The target is a NifU family protein from a Nitrososphaeria archaeon: MNPISLRTGMRLEEAVEKAIEEYNKYRGAVAEAKLLSINGDEVLLEISGTLCHTCGFVDYLEDFVYEMERVTSDYVASLKNYEQVGDNKFTVKYEVKKVKF

The starting design is a 93-residue minibinder: HLLRPEELRRAMDQHRFNFRVDADAPPLEEGELYSAIAERHGRTYTLYYYYIVENDEIYLYVYHIDENGNIFLEILQLDPDGRFIILEAIRVN

Modelled complex:
Amino acid sequence: MNPISLRTGMRLEEAVEKAIEEYNKYRGAVAEAKLLSINGDEVLLEISGTLCHTCGFVDYLEDFVYEMERVTSDYVASLKNYEQVGDNKFTVKYEVKKVKF
Amino acid sequence: HLLRPEELRRAMDQHRFNFRVDADAPPLEEGELYSAIAERHGRTYTLYYYYIVENDEIYLYVYHIDENGNIFLEILQLDPDGRFIILEAIRVN
């Protein structure tokens, strides 16, 4: 049975969950992402692991933007800011915009 | 199998590891040390990398050296989808 057209679009929450799943599949050993909140166009993640001690940690934070691009064409994310909140933990804020004509 | 430059580039692009390779270059040799200068988000670092094959799996070892001399090793495994799974990230110094 084919999915009907009512399920052709992806909701932001679903896209974020899928992006986190992909993120953790490839990076979870060194950078594990967890959803903290979604408020309007703001997505807040906790990303933790040995990434905090690498010289390239910003690229790990940017990788969520990439995974969003992979899982949906309906939204574009961008890294807004980040704060190290523990020895091996970041709180990371992304801005997400719905793609329009 | 041998790691081809286009496989490496494609996998690194998918993980946003800015890694320049000549797509026409021959496949990389197992165990041979390679180097490159990489730029990512305005930062420059030197990469040294090699791969080994164990049980038909490709493992890539990438040393990153930043402008301040900090050294960090990533150990990655090429998965069947052509992406690299990051197994470890180790501060070396």

The site on the target is mostly helical. It combines acidic residues (E22, D59, E62, D63, E67), basic ones (K25, R27, R70) and tyrosines (Y26, Y60, Y66), with loops contributing V30, T54, C55 and G56. Each variant is made from the best design so far, called the parent sequence. All structures and outcomes are computed, not measured, and may be mistaken.

## F19->Y

Problem: Is the F19->Y variant an improvement over the starting design for binding the target?

Solution: Yes, it is a predicted improvement, and it becomes the parent sequence. The added hydroxyl has no clear role, since this binder loop position makes no steady target contact with either ring. Nearby, binder R16 leaves target Y66 and E69 for a salt bridge with D63, so the benefit may be indirect.

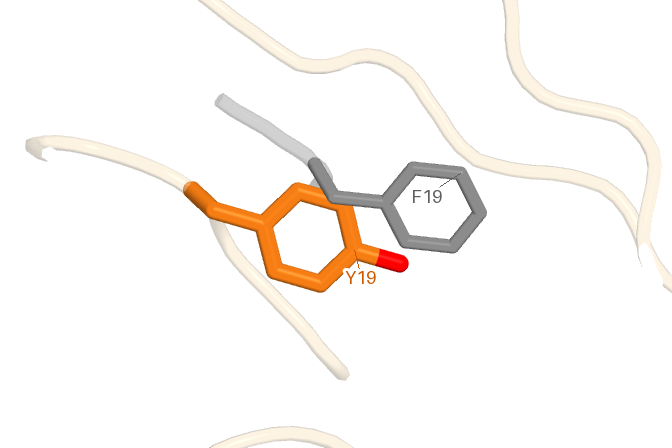
F19->Y, with the old side chain gray and the new one orange; target residues, blue in close-ups, are too distant to appear. The close-ups each come from a single predicted structure, whose polar contacts are dashed; the discussion ignores those that don't recur across predictions.

## H15->R

Problem: Does H15->R confer improved recognition of the target?

Solution: No, predicted recognition worsens. In the binder's first helix, histidine only grazes target R27, D63 and Y66. Arginine forms a salt bridge with D63 but brings its positive charge close to R27, while binder R40 loses its own bridge to D63. Repulsion and competition may outweigh the new pairing.

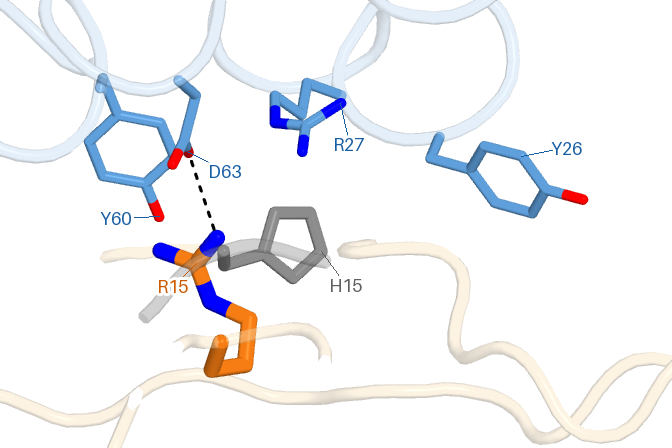
H15->R with target Y26, R27, Y60 and D63.

## F72->Y

Problem: What does F72->Y do to the binder's affinity for the target?

Solution: It lowers the predicted affinity. Phenylalanine on the binder's fourth strand rests against target T54 and C55, whereas tyrosine keeps only C55. This loop surface may accommodate a plain ring better than one tipped with a polar hydroxyl.

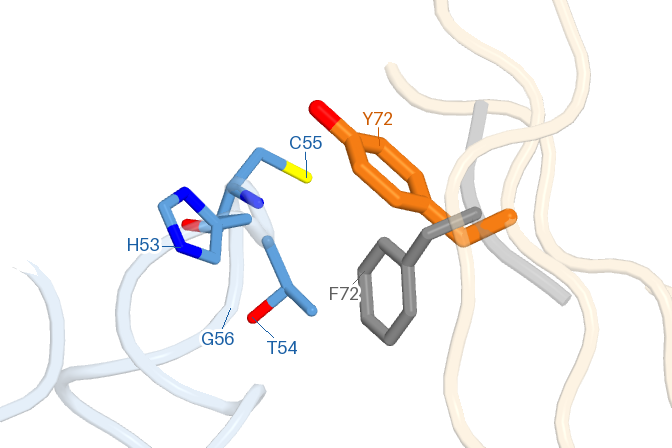
F72->Y with target H53, T54, C55 and G56.

## A89->I

Problem: Is A89->I an improvement over the parent sequence?

Solution: No, it is a predicted step backward. Alanine on the binder's fifth strand sits against target V30, and isoleucine reaches Y60 as well. The extra contact does not pay off, perhaps because the larger side chain fits awkwardly.

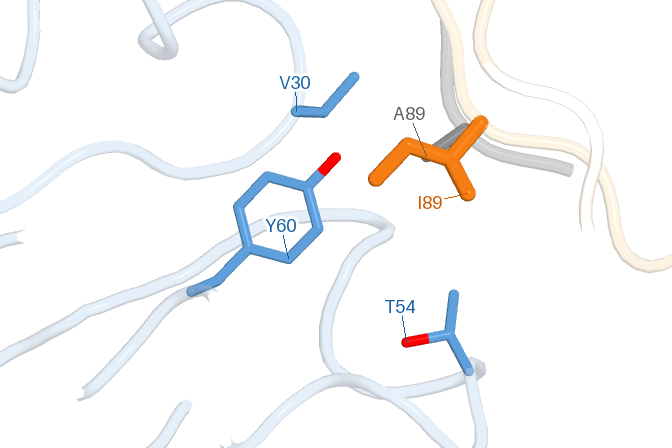
A89->I with target V30, T54 and Y60.

## E74->Y

Problem: Does E74->Y improve recognition of the target?

Solution: No, predicted recognition is far worse. Glutamate on the binder's fourth strand hydrogen-bonds to target Y60, and a bulky ring may be unable to replace that carboxylate. The variant cannot be placed reliably on the target, so its contacts are unknown.

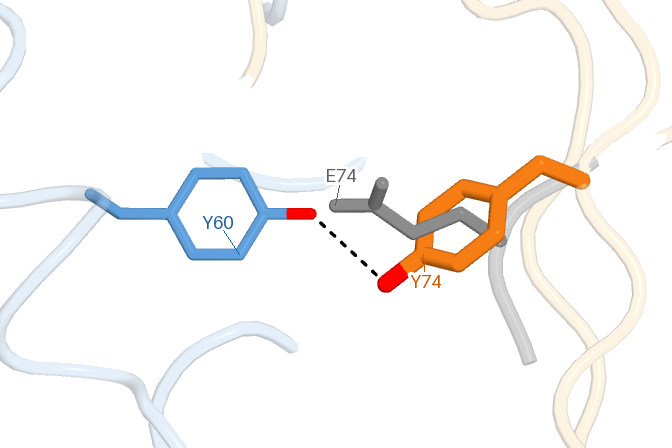
E74->Y with target Y60.

## D13->V

Problem: What does D13->V do to affinity?

Solution: Nothing meaningful; computed affinity holds steady, and the parent sequence stays. Aspartate in the binder's first helix only brushes target Y66, and valine finds no lasting partner. There seems to be little here to lose or gain.

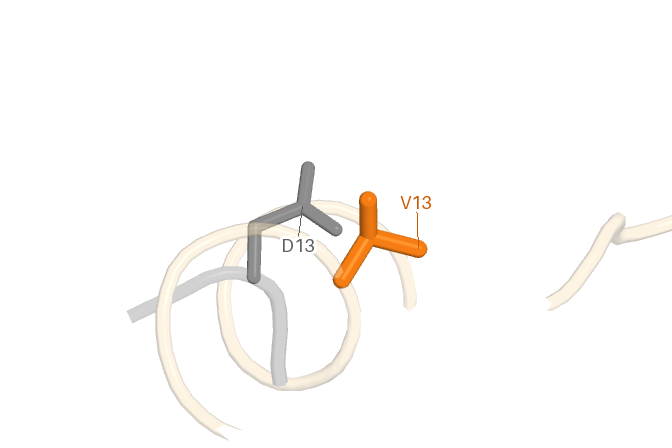
D13->V, with the old binder laid onto the new pose and no target residue close enough to draw.

## F84->L

Problem: Is the F84->L variant a better binder than the parent sequence?

Solution: Yes, it is predicted to be far better, and it becomes the parent sequence, carrying Y19 along. The substitution trades an aromatic ring on the binder's fifth strand for a smaller aliphatic side chain. Both make only glancing contact with target Y26, so the contacts do not explain the gain.

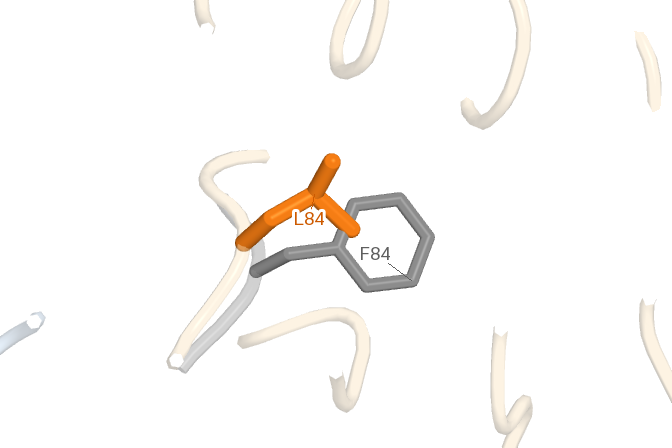
F84->L, with no target residue near enough to draw.

## R83->I

Problem: Does R83->I confer improved recognition?

Solution: No, modelled recognition worsens sharply. Arginine on the binder's fifth strand forms salt bridges with target E22 and E67 and lies against Y26 and R70, despite the nearby positive charges of R27 and R70. Isoleucine retains only the Y26 contact, and binder D81 loses its bridge to target K25. A hydrophobic side chain may be poorly suited to such charged surroundings.

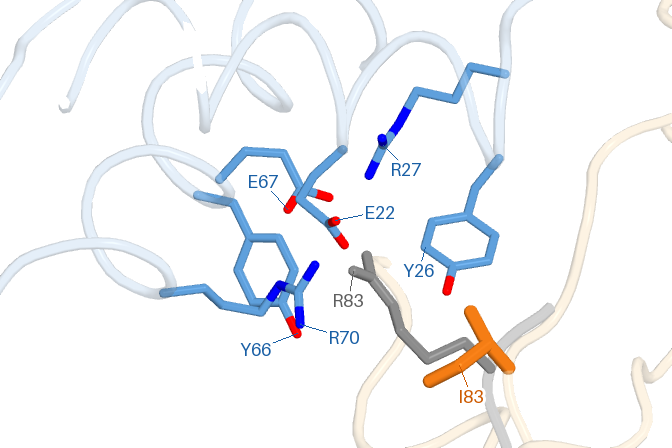
R83->I with target E22, Y26, R27, Y66, E67 and R70.

## A89->S

Problem: How does A89->S affect affinity?

Solution: It lowers the expected affinity. Serine still meets target V30, as alanine does, but binder I86 loses its contact there. A hydroxyl may be unwelcome beside that nonpolar side chain.

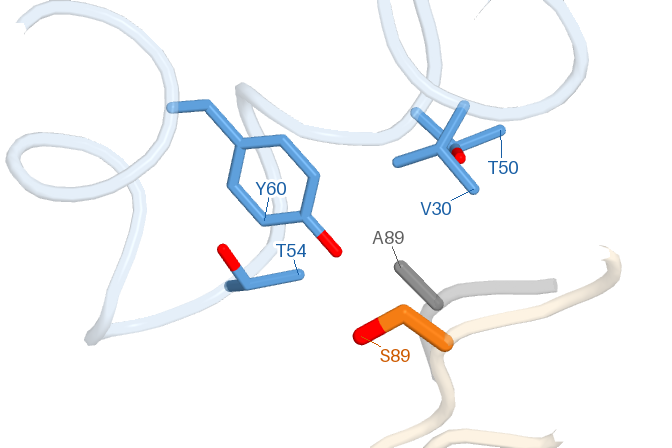
A89->S with target V30, T50, T54 and Y60.

## Y45->L

Problem: Does Y45->L improve on the parent sequence?

Solution: No, predicted binding takes a step backward. Tyrosine on the binder's second strand hydrogen-bonds to target D59. Leucine has no hydroxyl to donate that bond and scarcely reaches the aspartate, which probably accounts for the decline.

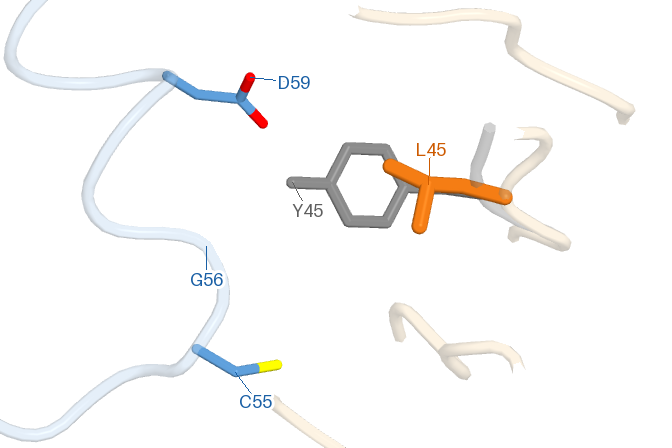
Y45->L with target C55, G56 and D59.

## R83->D

Problem: Does R83->D improve recognition of the target?

Solution: No; predicted recognition is about the same, and the parent sequence keeps arginine. Aspartate gives up the bridges to target E22 and E67 but stays against Y26 and hydrogen-bonds to it. Binder H41 also gains a hydrogen bond to target D63, and binder R43 a salt bridge to target D59. These gains may compensate, and they suggest that lost salt bridges alone do not explain the isoleucine result.

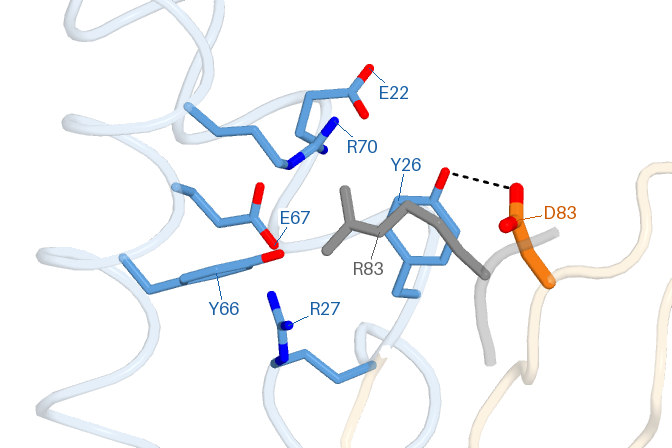
R83->D with target E22, Y26, R27, Y66, E67 and R70.

## E88->L

Problem: What does E88->L do to affinity?

Solution: Computed affinity falls. On the binder's fifth strand, glutamate and leucine both just skim target V30, so the hydrophobic replacement buys no packing. Binder R43 and N70 lose contacts with target C55, and binder F72 with target G56, hinting at an indirect cost.

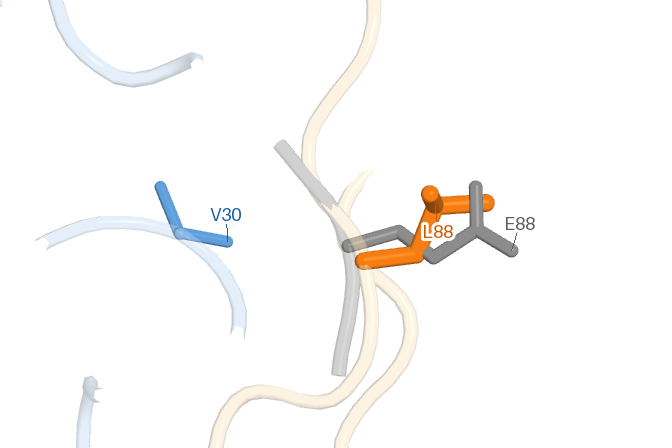
E88->L with target V30.

## A89->V

Problem: Is the A89->V variant an improvement for binding?

Solution: No, it is predicted to be on par, so alanine stays. Valine keeps the contact with target V30 and adds T50 and T54. Taken with isoleucine and serine, this suggests that the position suits small nonpolar side chains, with no reward for extra contact.

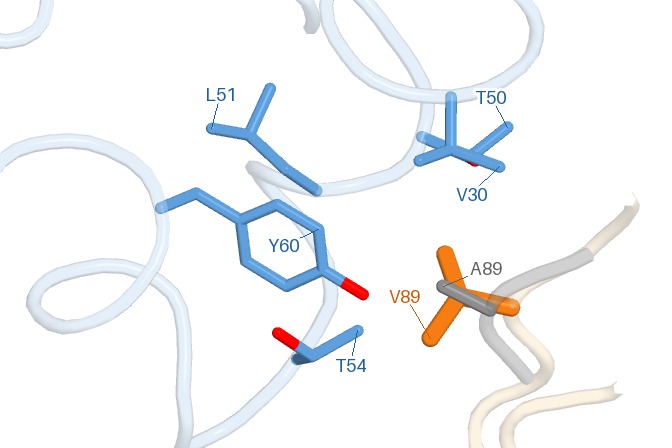
A89->V with target V30, T50, L51, T54 and Y60.

## R16->F

Problem: Does R16->F confer better recognition?

Solution: No, predicted recognition worsens. In the parent sequence, this loop arginine lies along target D59, Y60 and D63, forming a salt bridge with D63. Phenylalanine holds no steady contact, consistent with an acidic patch preferring a flexible, positive partner.

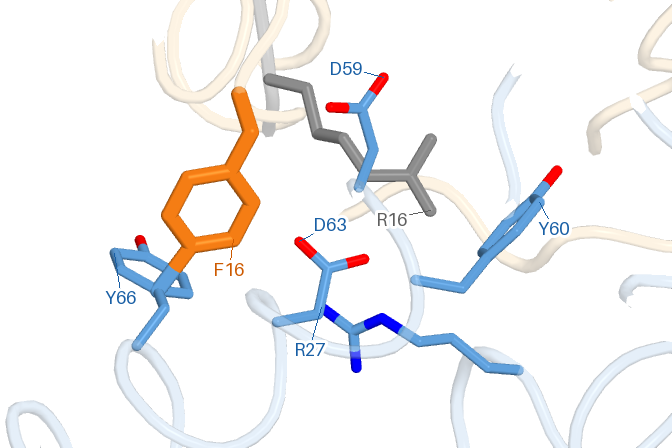
R16->F with target R27, D59, Y60, D63 and Y66.

## F72->I

Problem: How does F72->I change affinity?

Solution: It lowers the modelled affinity. The binder's phenylalanine now spans target T54, C55 and G56, while isoleucine reaches only T54. As with tyrosine, reduced coverage of this loop is a plausible cause.

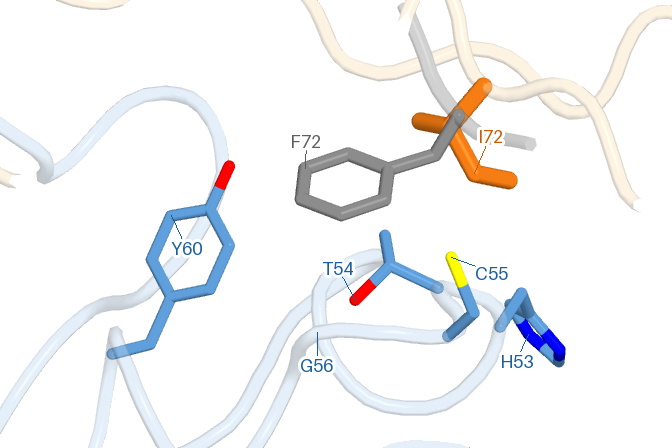
F72->I with target H53, T54, C55, G56 and Y60.

## I90->R

Problem: Is I90->R an improvement over the parent sequence?

Solution: No, it is a predicted setback. Neither residue steadily touches the target from this spot on the binder's fifth strand. The new charge may act indirectly, since binder Y45 loses its hydrogen bond to target D59, and binder R43 and N70 lose contacts with target C55.

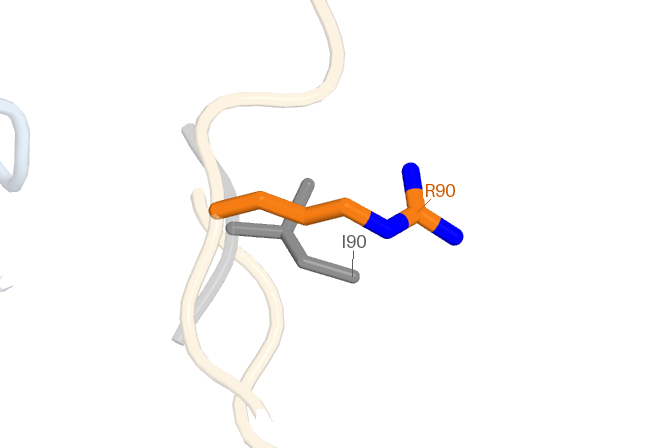
I90->R, with no target residue close enough to show.

## The resulting design

The best design carries F19->Y + F84->L and is predicted to bind far better than the start, with a confidently modelled interface: HLLRPEELRRAMDQHRFNYRVDADAPPLEEGELYSAIAERHGRTYTLYYYYIVENDEIYLYVYHIDENGNIFLEILQLDPDGRLIILEAIRVN

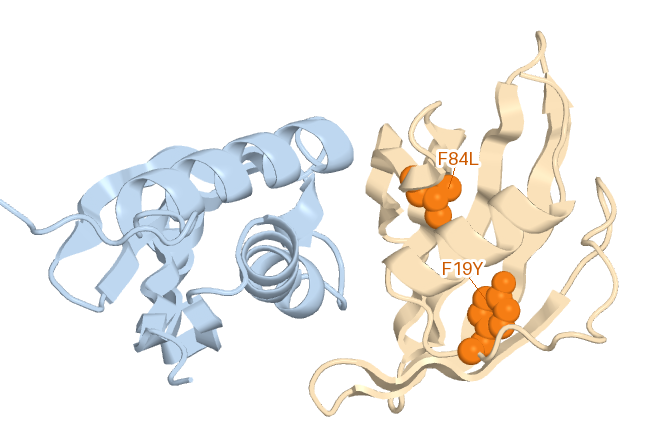
The final complex, with the target pale blue, the binder pale orange and the side chains from F19->Y + F84->L as orange spheres.

## What this target wants

The predictions favor tyrosine at binder position 19 and leucine at 84, although neither makes substantial target contact. Much of the modelled interface runs along the binder's fifth strand, where I85 rests on target Y26. Binder I86 pairs with the backbone of target Y26 and nestles against V30 and Y60. Binder position 89 does best small and nonpolar, as alanine or valine, and position 72 as phenylalanine across target T54 to G56.

Among polar contacts, the predictions favor binder R16 beside target D63, binder Y45 bonded to target D59, and binder E74 bonded to target Y60. Binder position 83 accepts either arginine or aspartate, suggesting that polar bonding matters more there than the sign of the charge.

They argue against replacing those polar partners with hydrophobic or bulky aromatic side chains, placing arginine at binder position 15 near target R27, or assuming that binder positions with little contact, such as 88 and 90, are free to change.